Client: What is the target, and how does the starting design sit on it?

Consultant: The target is an archaeal exosome protein, possibly a single domain of it, and the binder is a 65-residue minibinder with three helices. All structures and binding outcomes here are computed, with none measured.

Target sequence: MPERRVEPSDRVSSLSIEVFCHATESVDKVKSAVQNILPRDFKAEFKSETLTGHHGNPITILRLRVRDPKVAALVLKKIAENLTDFDRDFLLSRIDLHVDSTGSFYMRLDKQEAFKGKITLGLGDDIIKLKFNIRLKKGDAIEFLRSVFESGVNGNLR

Starting design: QREREARERRFRIFQREAKENPDYMARRYAKLREAVTGTSEPVDFSKLSEEELREIFDYWEEHGV

Predicted structure:
Amino acid sequence: MPERRVEPSDRVSSLSIEVFCHATESVDKVKSAVQNILPRDFKAEFKSETLTGHHGNPITILRLRVRDPKVAALVLKKIAENLTDFDRDFLLSRIDLHVDSTGSFYMRLDKQEAFKGKITLGLGDDIIKLKFNIRLKKGDAIEFLRSVFESGVNGNLR
Amino acid sequence: QREREARERRFRIFQREAKENPDYMARRYAKLREAVTGTSEPVDFSKLSEEELREIFDYWEEHGV
Repeated sequence: MPERRVEPSDRVSSLSIEVFCHATESVDKVKSAVQNILPRDFKAEFKSETLTGHHGNPITILRLRVRDPKVAALVLKKIAENLTDFDRDFLLSRIDLHVDSTGSFYMRLDKQEAFKGKITLGLGDDIIKLKFNIRLKKGDAIEFLRSVFESGVNGNLR
Repeated sequence: QREREARERRFRIFQREAKENPDYMARRYAKLREAVTGTSEPVDFSKLSEEELREIFDYWEEHGV
């Protein structure tokens, strides 16, 4: 059965990551938080842009594009396997809200927990934004994603 | 019905983690607790009542991603 099951790299085409670095934060620490989500040996090349935030404080936006489908799929799998039971159940109960009409999948991870090496869902604006491009229409993308995240519950599946 | 059961299952996980991993829960949910109570003082999650835990949990369910 494993050989006949669709691998995530067959459906995920790319991943885009965006994270804000506030004026009081170390850019290197914020990059480290994102790197903890990526495969250990992946060479992340961030593009940065600095904006003036509210009250004039600078905010740096760090952006990264993962164009290799195998790497993007590994990130999705890593997230699915490493979410807490709480976060996985929470996400699954509303997974359709995270997929847009083009089939892109959006999620937000806690930036501070990611810095500590933990993958947990985030709230508010202190988050890492992820967008997975998926080669499926919305309905099929939802079913694919449900399968991926349900597989992570047991840490196995085949 | 099924959504209500799933939400209660998640609350029991949340409640169990508060007793077993209070430092982790305090770290992760500090901003939610601040939003619910209006204070930023540290708290020992293992000592929160079921009612206090429910307030934080409900806020996450309503405003989380």

The binder's Arg10, Ile13 and Phe14 in helix 1, and Phe57 and Trp60 in helix 3, surround the target's Phe86. Trp60 also reaches the target's Phe90 and Leu123, and Leu32 in helix 2 rests on that same leucine. Salt bridges join the binder's Arg9 and Arg10 to the target's Asp89, Arg27 to Glu113, Arg28 to Asp87, and Glu61 to Arg94.

Client: What does Phe14Trp do in helix 1?

Consultant: It underperforms the starting design in silico. Phe14 lies against the target's Phe86, whereas the tryptophan mutant has no reliably predicted binding pose. The larger double ring may not fit the space beside Phe86.

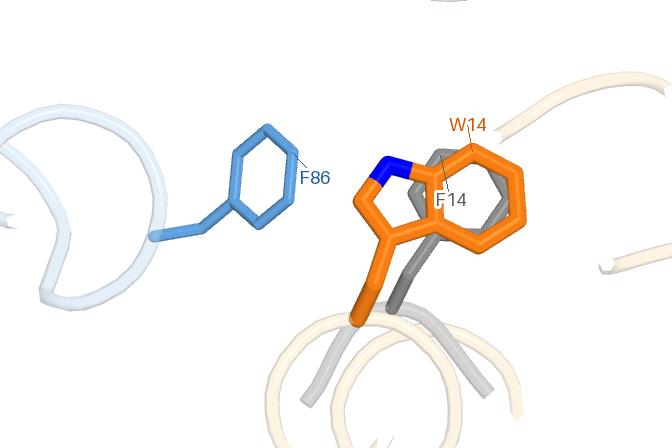
Phe14Trp beside the target's Phe86, with the old side chain in gray, the new one in orange and target residues in blue. The close-ups each come from a single predicted structure, whose polar contacts are dashed; some don't hold up in repeat predictions, and the text doesn't count them.

Client: And Ala6Glu/Trp60Tyr?

Consultant: This pair also underperforms in silico. Ala6 in helix 1 only grazes the target's Asp89, while Trp60 covers Phe86, Phe90 and Leu123. The mutant's placement is uncertain. A glutamate near Asp89 could be repelled, and tyrosine offers less nonpolar surface, but this mutant cannot separate the two effects.

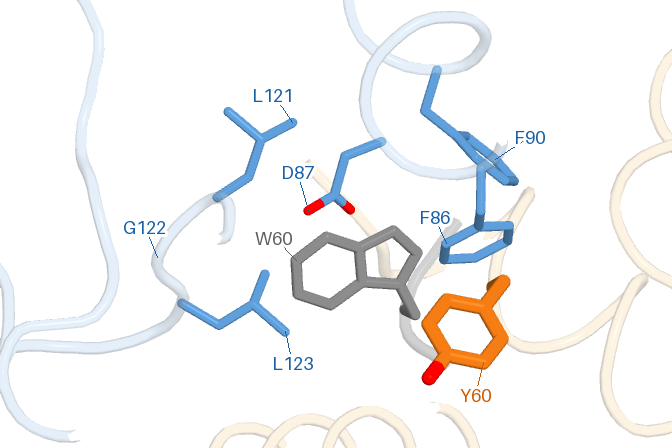
Trp60Tyr with target residues including Phe86, Phe90 and Leu123.

Client: How does Glu61Met/Gly64Ala fare?

Consultant: It outperforms the starting design in silico by a wide margin and becomes the current lead. Glu61 in helix 3 touches the target's Phe90 and holds Arg94 through a salt bridge and a backbone hydrogen bond. Met61 gives up those polar links and lies against both Phe86 and Phe90. In the binder's tail, Gly64 hardly reaches Phe90, but Ala64 rests on it and makes a backbone hydrogen bond to Arg94.

Elsewhere, the binder's Ile13, Tyr24 and Lys31 gain contact with the target's Asp89, Thr84 and Asp110, respectively. Trp60 leaves Phe90, and Arg10 no longer sits near the like charge of Arg94. Covering the two aromatic rings seems worth more than the lost salt bridge, though the credit belongs to the pair.

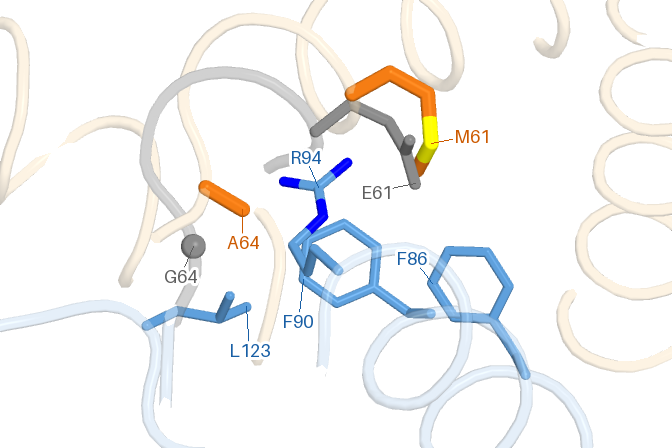
Glu61Met/Gly64Ala with the target's Phe86, Phe90, Arg94 and Leu123.

Client: What about Arg27Trp/Ala35Ile in helix 2?

Consultant: In silico, it underperforms the current lead badly. Arg27 forms a salt bridge with the target's Glu113, despite the nearby positive Lys116, and Ala35 just brushes Leu123 and Gly124. No dependable pose emerges for the mutant. Tryptophan removes a charge partner and isoleucine may crowd the target's loop, so either could be responsible.

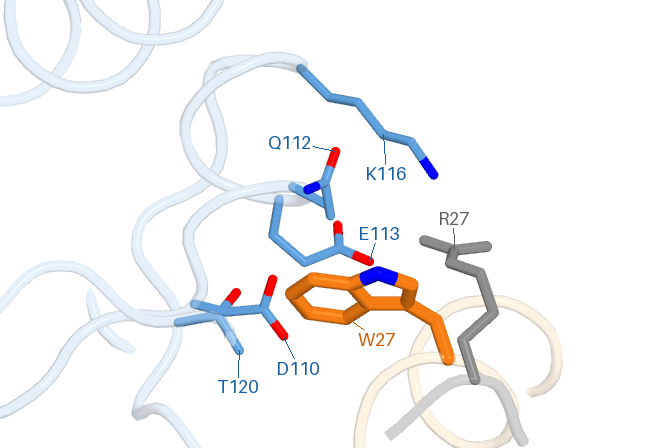
Arg27Trp, laid onto the earlier design's pose, with target residues including Glu113 and Lys116.

Client: Does Glu50Pro in helix 3 make a difference?

Consultant: It performs about level with the current lead in silico and is not kept. Neither side chain makes lasting contact with the target. Proline often disrupts helices, but this position appears to tolerate it.

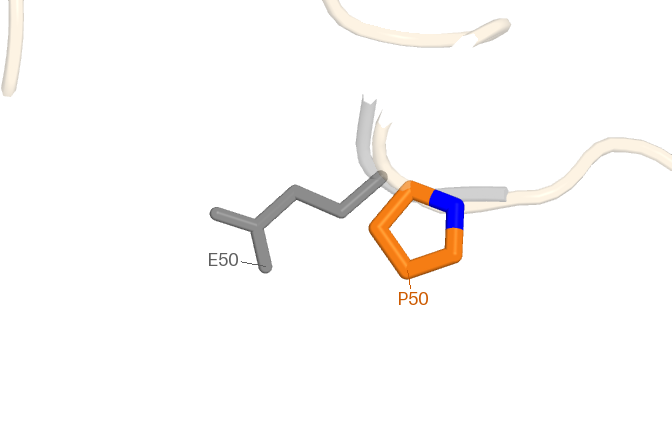
Glu50Pro, with no target residue close enough to be drawn.

Client: What happens with Ala64Asp?

Consultant: The mutant underperforms heavily in silico. Ala64 sits on the target's Phe90 and hydrogen-bonds to Arg94 through its backbone, while the aspartate version cannot be placed with confidence. An acid might seem a good partner for Arg94, but it probably pays too much to shed water against the Phe90 ring.

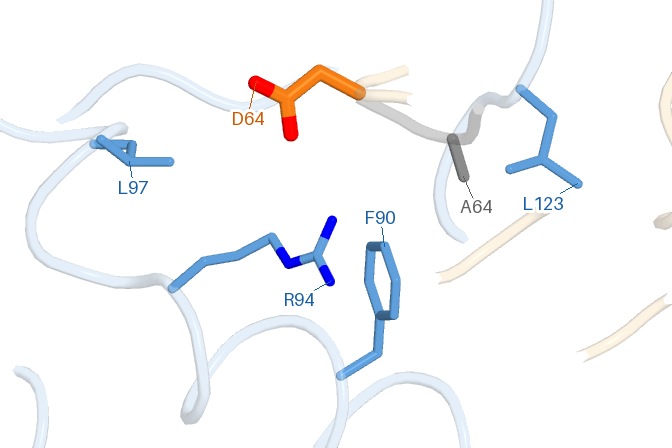
Ala64Asp, laid onto the earlier design's pose, with the target's Phe90, Arg94, Leu97 and Leu123.

Client: And Trp60Tyr on its own?

Consultant: It strongly underperforms the current lead in silico. Trp60 spans the target's Phe86 and Leu123, but tyrosine keeps only Phe86. Helix 2 loosens too: the binder's Tyr24 loses a hydrogen bond to the target's Thr120, and Arg28 loses both its contact with Thr120 and its hydrogen bond to the Leu121 backbone. The broad indole ring may help seat the neighboring helix.

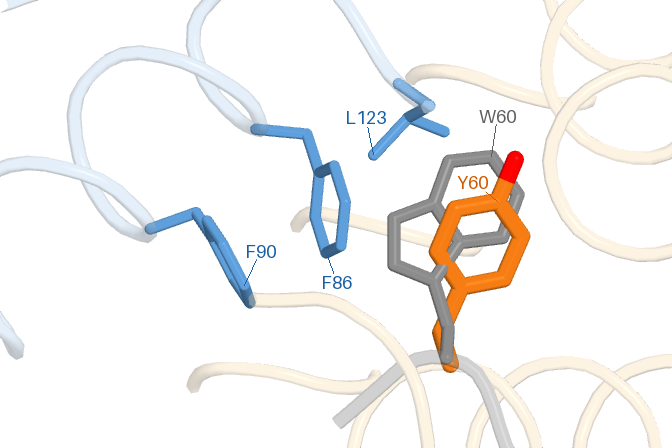
Trp60Tyr with the target's Phe86, Phe90 and Leu123.

Client: How about Glu17Trp/Leu32Ala?

Consultant: Together they underperform in silico by a large margin. Glu17 in helix 1 skims the target's Thr84, Asp85 and Phe86, and Leu32 in helix 2 leans on Leu123. The prediction finds no trustworthy pose for the mutant. Added bulk at 17 or lost nonpolar contact at 32 could each explain that.

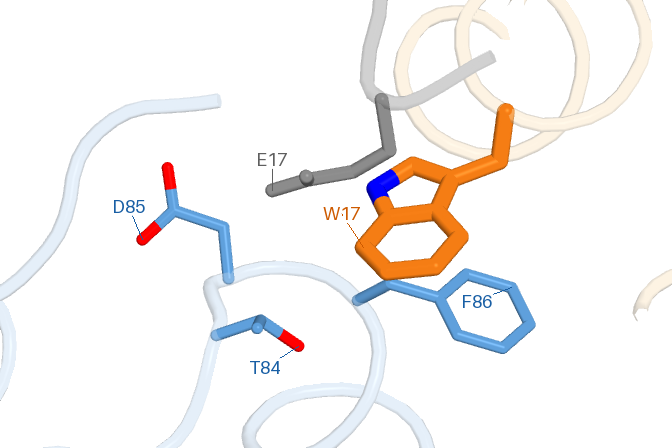
Glu17Trp with the target's Thr84, Asp85 and Phe86.

Client: What does Glu17Asn give?

Consultant: It underperforms the current lead in silico. Asparagine replaces the glutamate's glancing contacts with a hydrogen bond to the target's Asp85, so the contacts don't explain the decline. Asparagine is less favorable in helices, which may play a part.

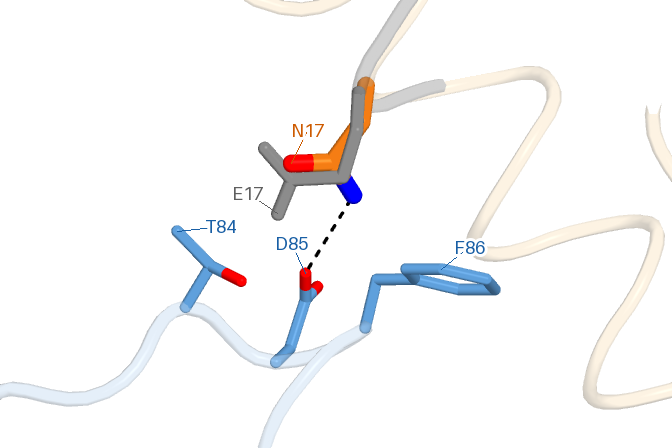
Glu17Asn with the target's Thr84, Asp85 and Phe86.

Client: And Lys31Arg in helix 2?

Consultant: In silico, it roughly ties with the current lead, so lysine stays. Both side chains lie against Asp110, on a target strand, and form a salt bridge with it. Arginine also reaches Gln112, to no evident benefit. Either positive residue seems to serve.

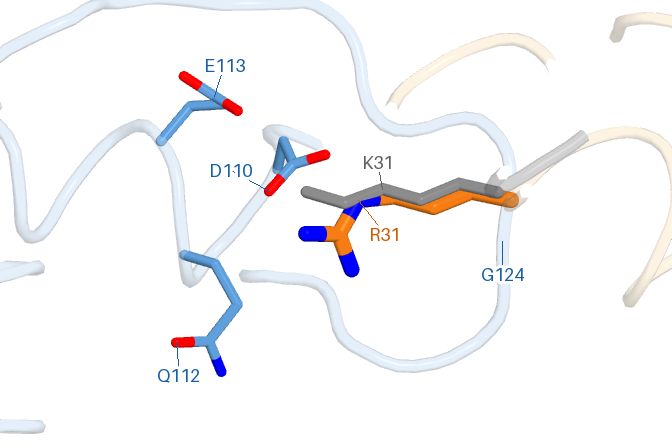
Lys31Arg with target residues including Asp110 and Gln112.

Client: What about Arg16Lys in helix 1?

Consultant: Performance in silico is essentially unchanged, and the change is not adopted. Arg16 forms a salt bridge with the target's Asp85, while lysine finds no stable partner. Meanwhile the binder's Met61 gains a backbone hydrogen bond to the target's Arg94. Either that compensates, or the bridge contributes little.

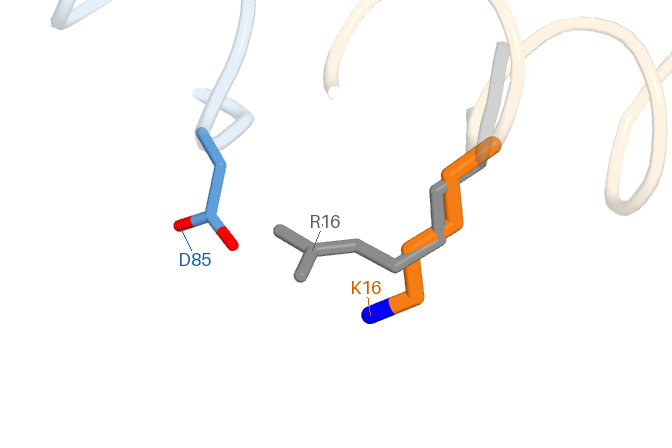
Arg16Lys with the target's Asp85.

Client: How does Phe14Tyr/Arg28Gln do?

Consultant: It underperforms severely in silico. Phe14 touches the target's Phe86. Arg28 in helix 2 pairs with Asp87, lies along Thr120 and Leu123, and hydrogen-bonds to the Leu121 backbone. The mutant has no convincing pose. Glutamine lacks arginine's charge and reach, and tyrosine adds a hydroxyl at a nonpolar contact, but their shares of the loss are unknown.

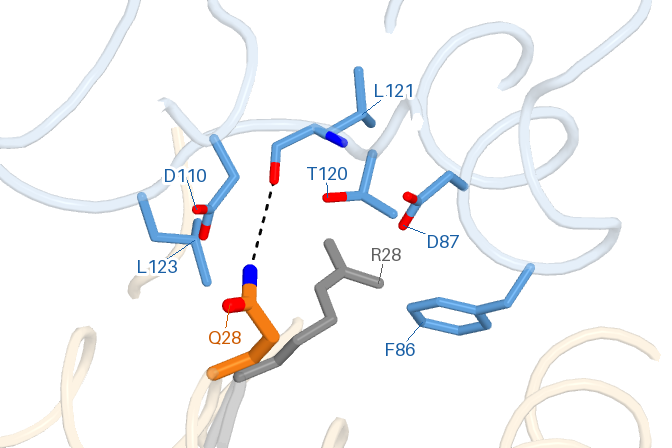
Arg28Gln with target residues including Asp87, Thr120, Leu121 and Leu123.

Client: And Met61Gln?

Consultant: Glutamine underperforms methionine in silico. It keeps the target's Phe90 and adds a hydrogen bond to Arg94, but lets go of Phe86. The binder's Arg10 also loses Phe86 and its salt bridge to Asp89, and Tyr24 loses Thr84. With Ala64 held constant, this suggests that a nonpolar side chain at 61 matters in its own right.

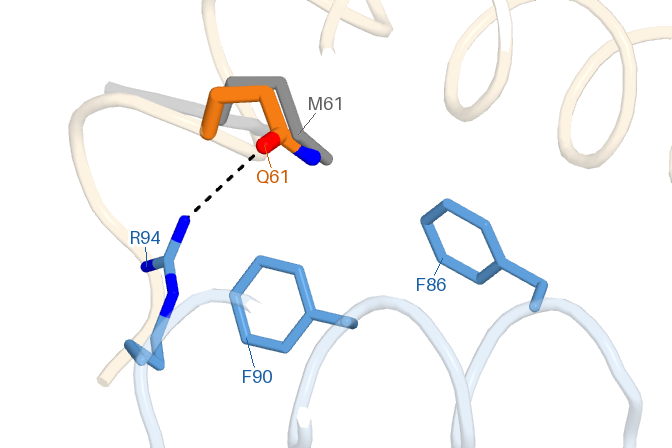
Met61Gln with the target's Phe86, Phe90 and Arg94.

Client: What comes of Ile13Leu in helix 1?

Consultant: It outperforms the current lead in silico and takes its place. Leucine retains isoleucine's contacts with the target's Asp85, Phe86 and Asp89, and adds Leu157, near the end of the target chain. Branching farther from the backbone probably helps it reach that nonpolar partner, and leucine also suits helices well.

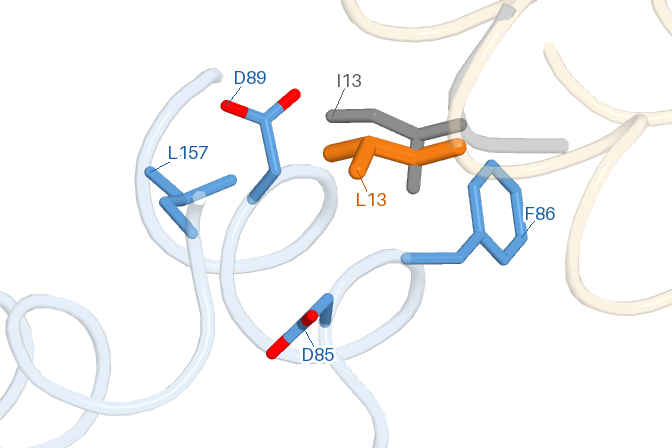
Ile13Leu with the target's Asp85, Phe86, Asp89 and Leu157.

Client: How about Phe14Ser/Tyr24Asp?

Consultant: This mutant drastically underperforms the current lead in silico. Phe14 meets the target's Phe86, while Tyr24 in helix 2 lies across Glu113, Lys118 and Thr120 and hydrogen-bonds to the threonine. Without the two rings, no pose is predicted with confidence. Serine likely leaves a gap, and aspartate brings a negative charge near Glu113, though neither is tested alone.

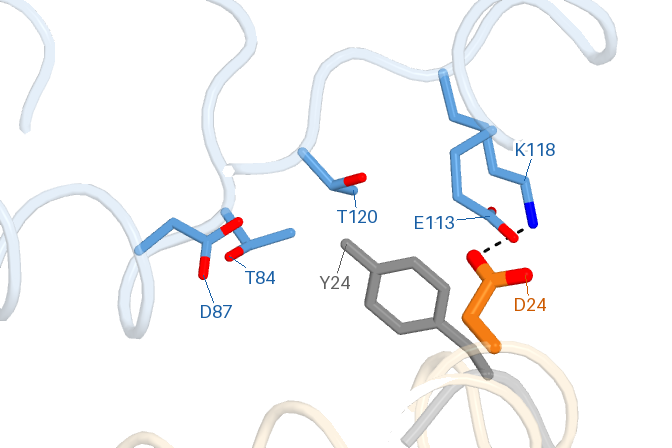
Tyr24Asp with target residues including Glu113, Lys118 and Thr120.

Client: What does Trp60Tyr do with Leu13 in place?

Consultant: Again it underperforms sharply in silico. This time tyrosine keeps the target's Leu123 and loses Phe86. The binder's Met61 also loses Phe86, Tyr24 loses its hydrogen bond to Thr120, and Arg28 slips off that threonine. Tyrosine appears too small to span both of tryptophan's partners.

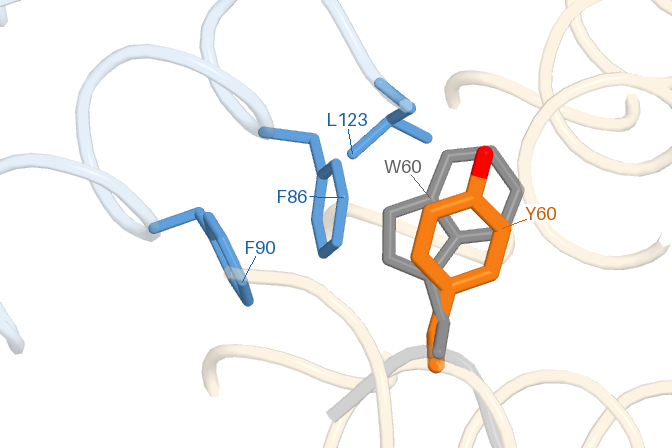
Trp60Tyr in the Leu13 design, with the target's Phe86, Phe90 and Leu123.

Client: And Arg16Gln?

Consultant: It about matches the current lead in silico, and arginine is retained. The salt bridge to the target's Asp85 disappears, and glutamine makes no persistent contact. Together with the lysine result, this suggests the bridge is dispensable.

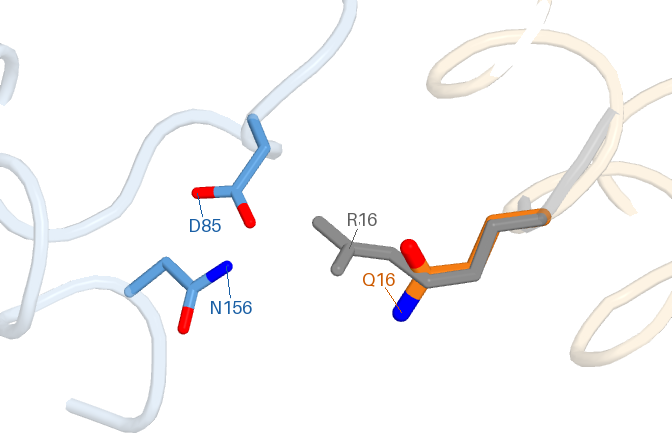
Arg16Gln with the target's Asp85 and Asn156.

Client: Which design is best overall?

Consultant: The one carrying Ile13Leu/Glu61Met/Gly64Ala. It far outperforms the starting design in silico, and its interface is confidently predicted.

Final design: QREREARERRFRLFQREAKENPDYMARRYAKLREAVTGTSEPVDFSKLSEEELREIFDYWMEHAV

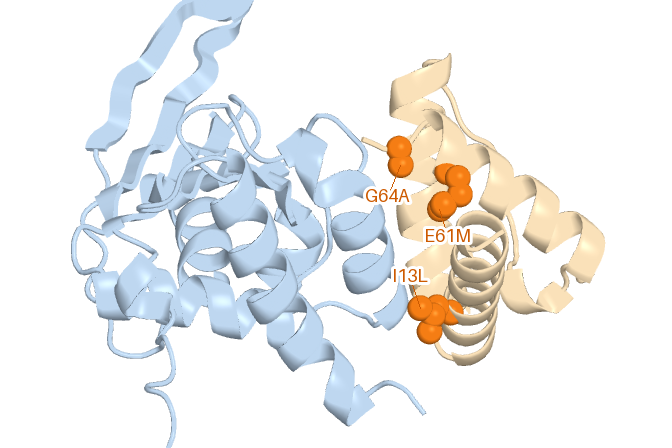
The whole final complex, with the target in pale blue, the binder in pale orange and the side chains that differ from the start as orange spheres.

Client: So what does this target want from a binder?

Consultant: The predictions favor close nonpolar coverage of the target's Phe86, Phe90 and Leu123. On the binder, that means tryptophan at 60 to span Phe86 and Leu123, methionine at 61 across both phenylalanines, a small alanine at 64, and leucine at 13 to reach Leu157. Phe14, Phe57 and Leu32 complete the patch.

Around it, the modelled interface pairs the binder's Arg10, Arg27, Arg28 and Lys31 with the target's Asp89, Glu113, Asp87 and Asp110, respectively, and sets Tyr24 against Thr120. The evidence for 24, 27, 28 and 32 comes only from paired changes, and 10 and 57 are untested. Positions 16 and 50 tolerate the changes tried, and 31 accepts lysine or arginine.

The predictions argue against tryptophan at 14, asparagine at 17, tyrosine at 60, glutamine at 61 and aspartate at 64. Above all, they disfavor giving up contact with the target's nonpolar patch in exchange for a polar interaction at its edge.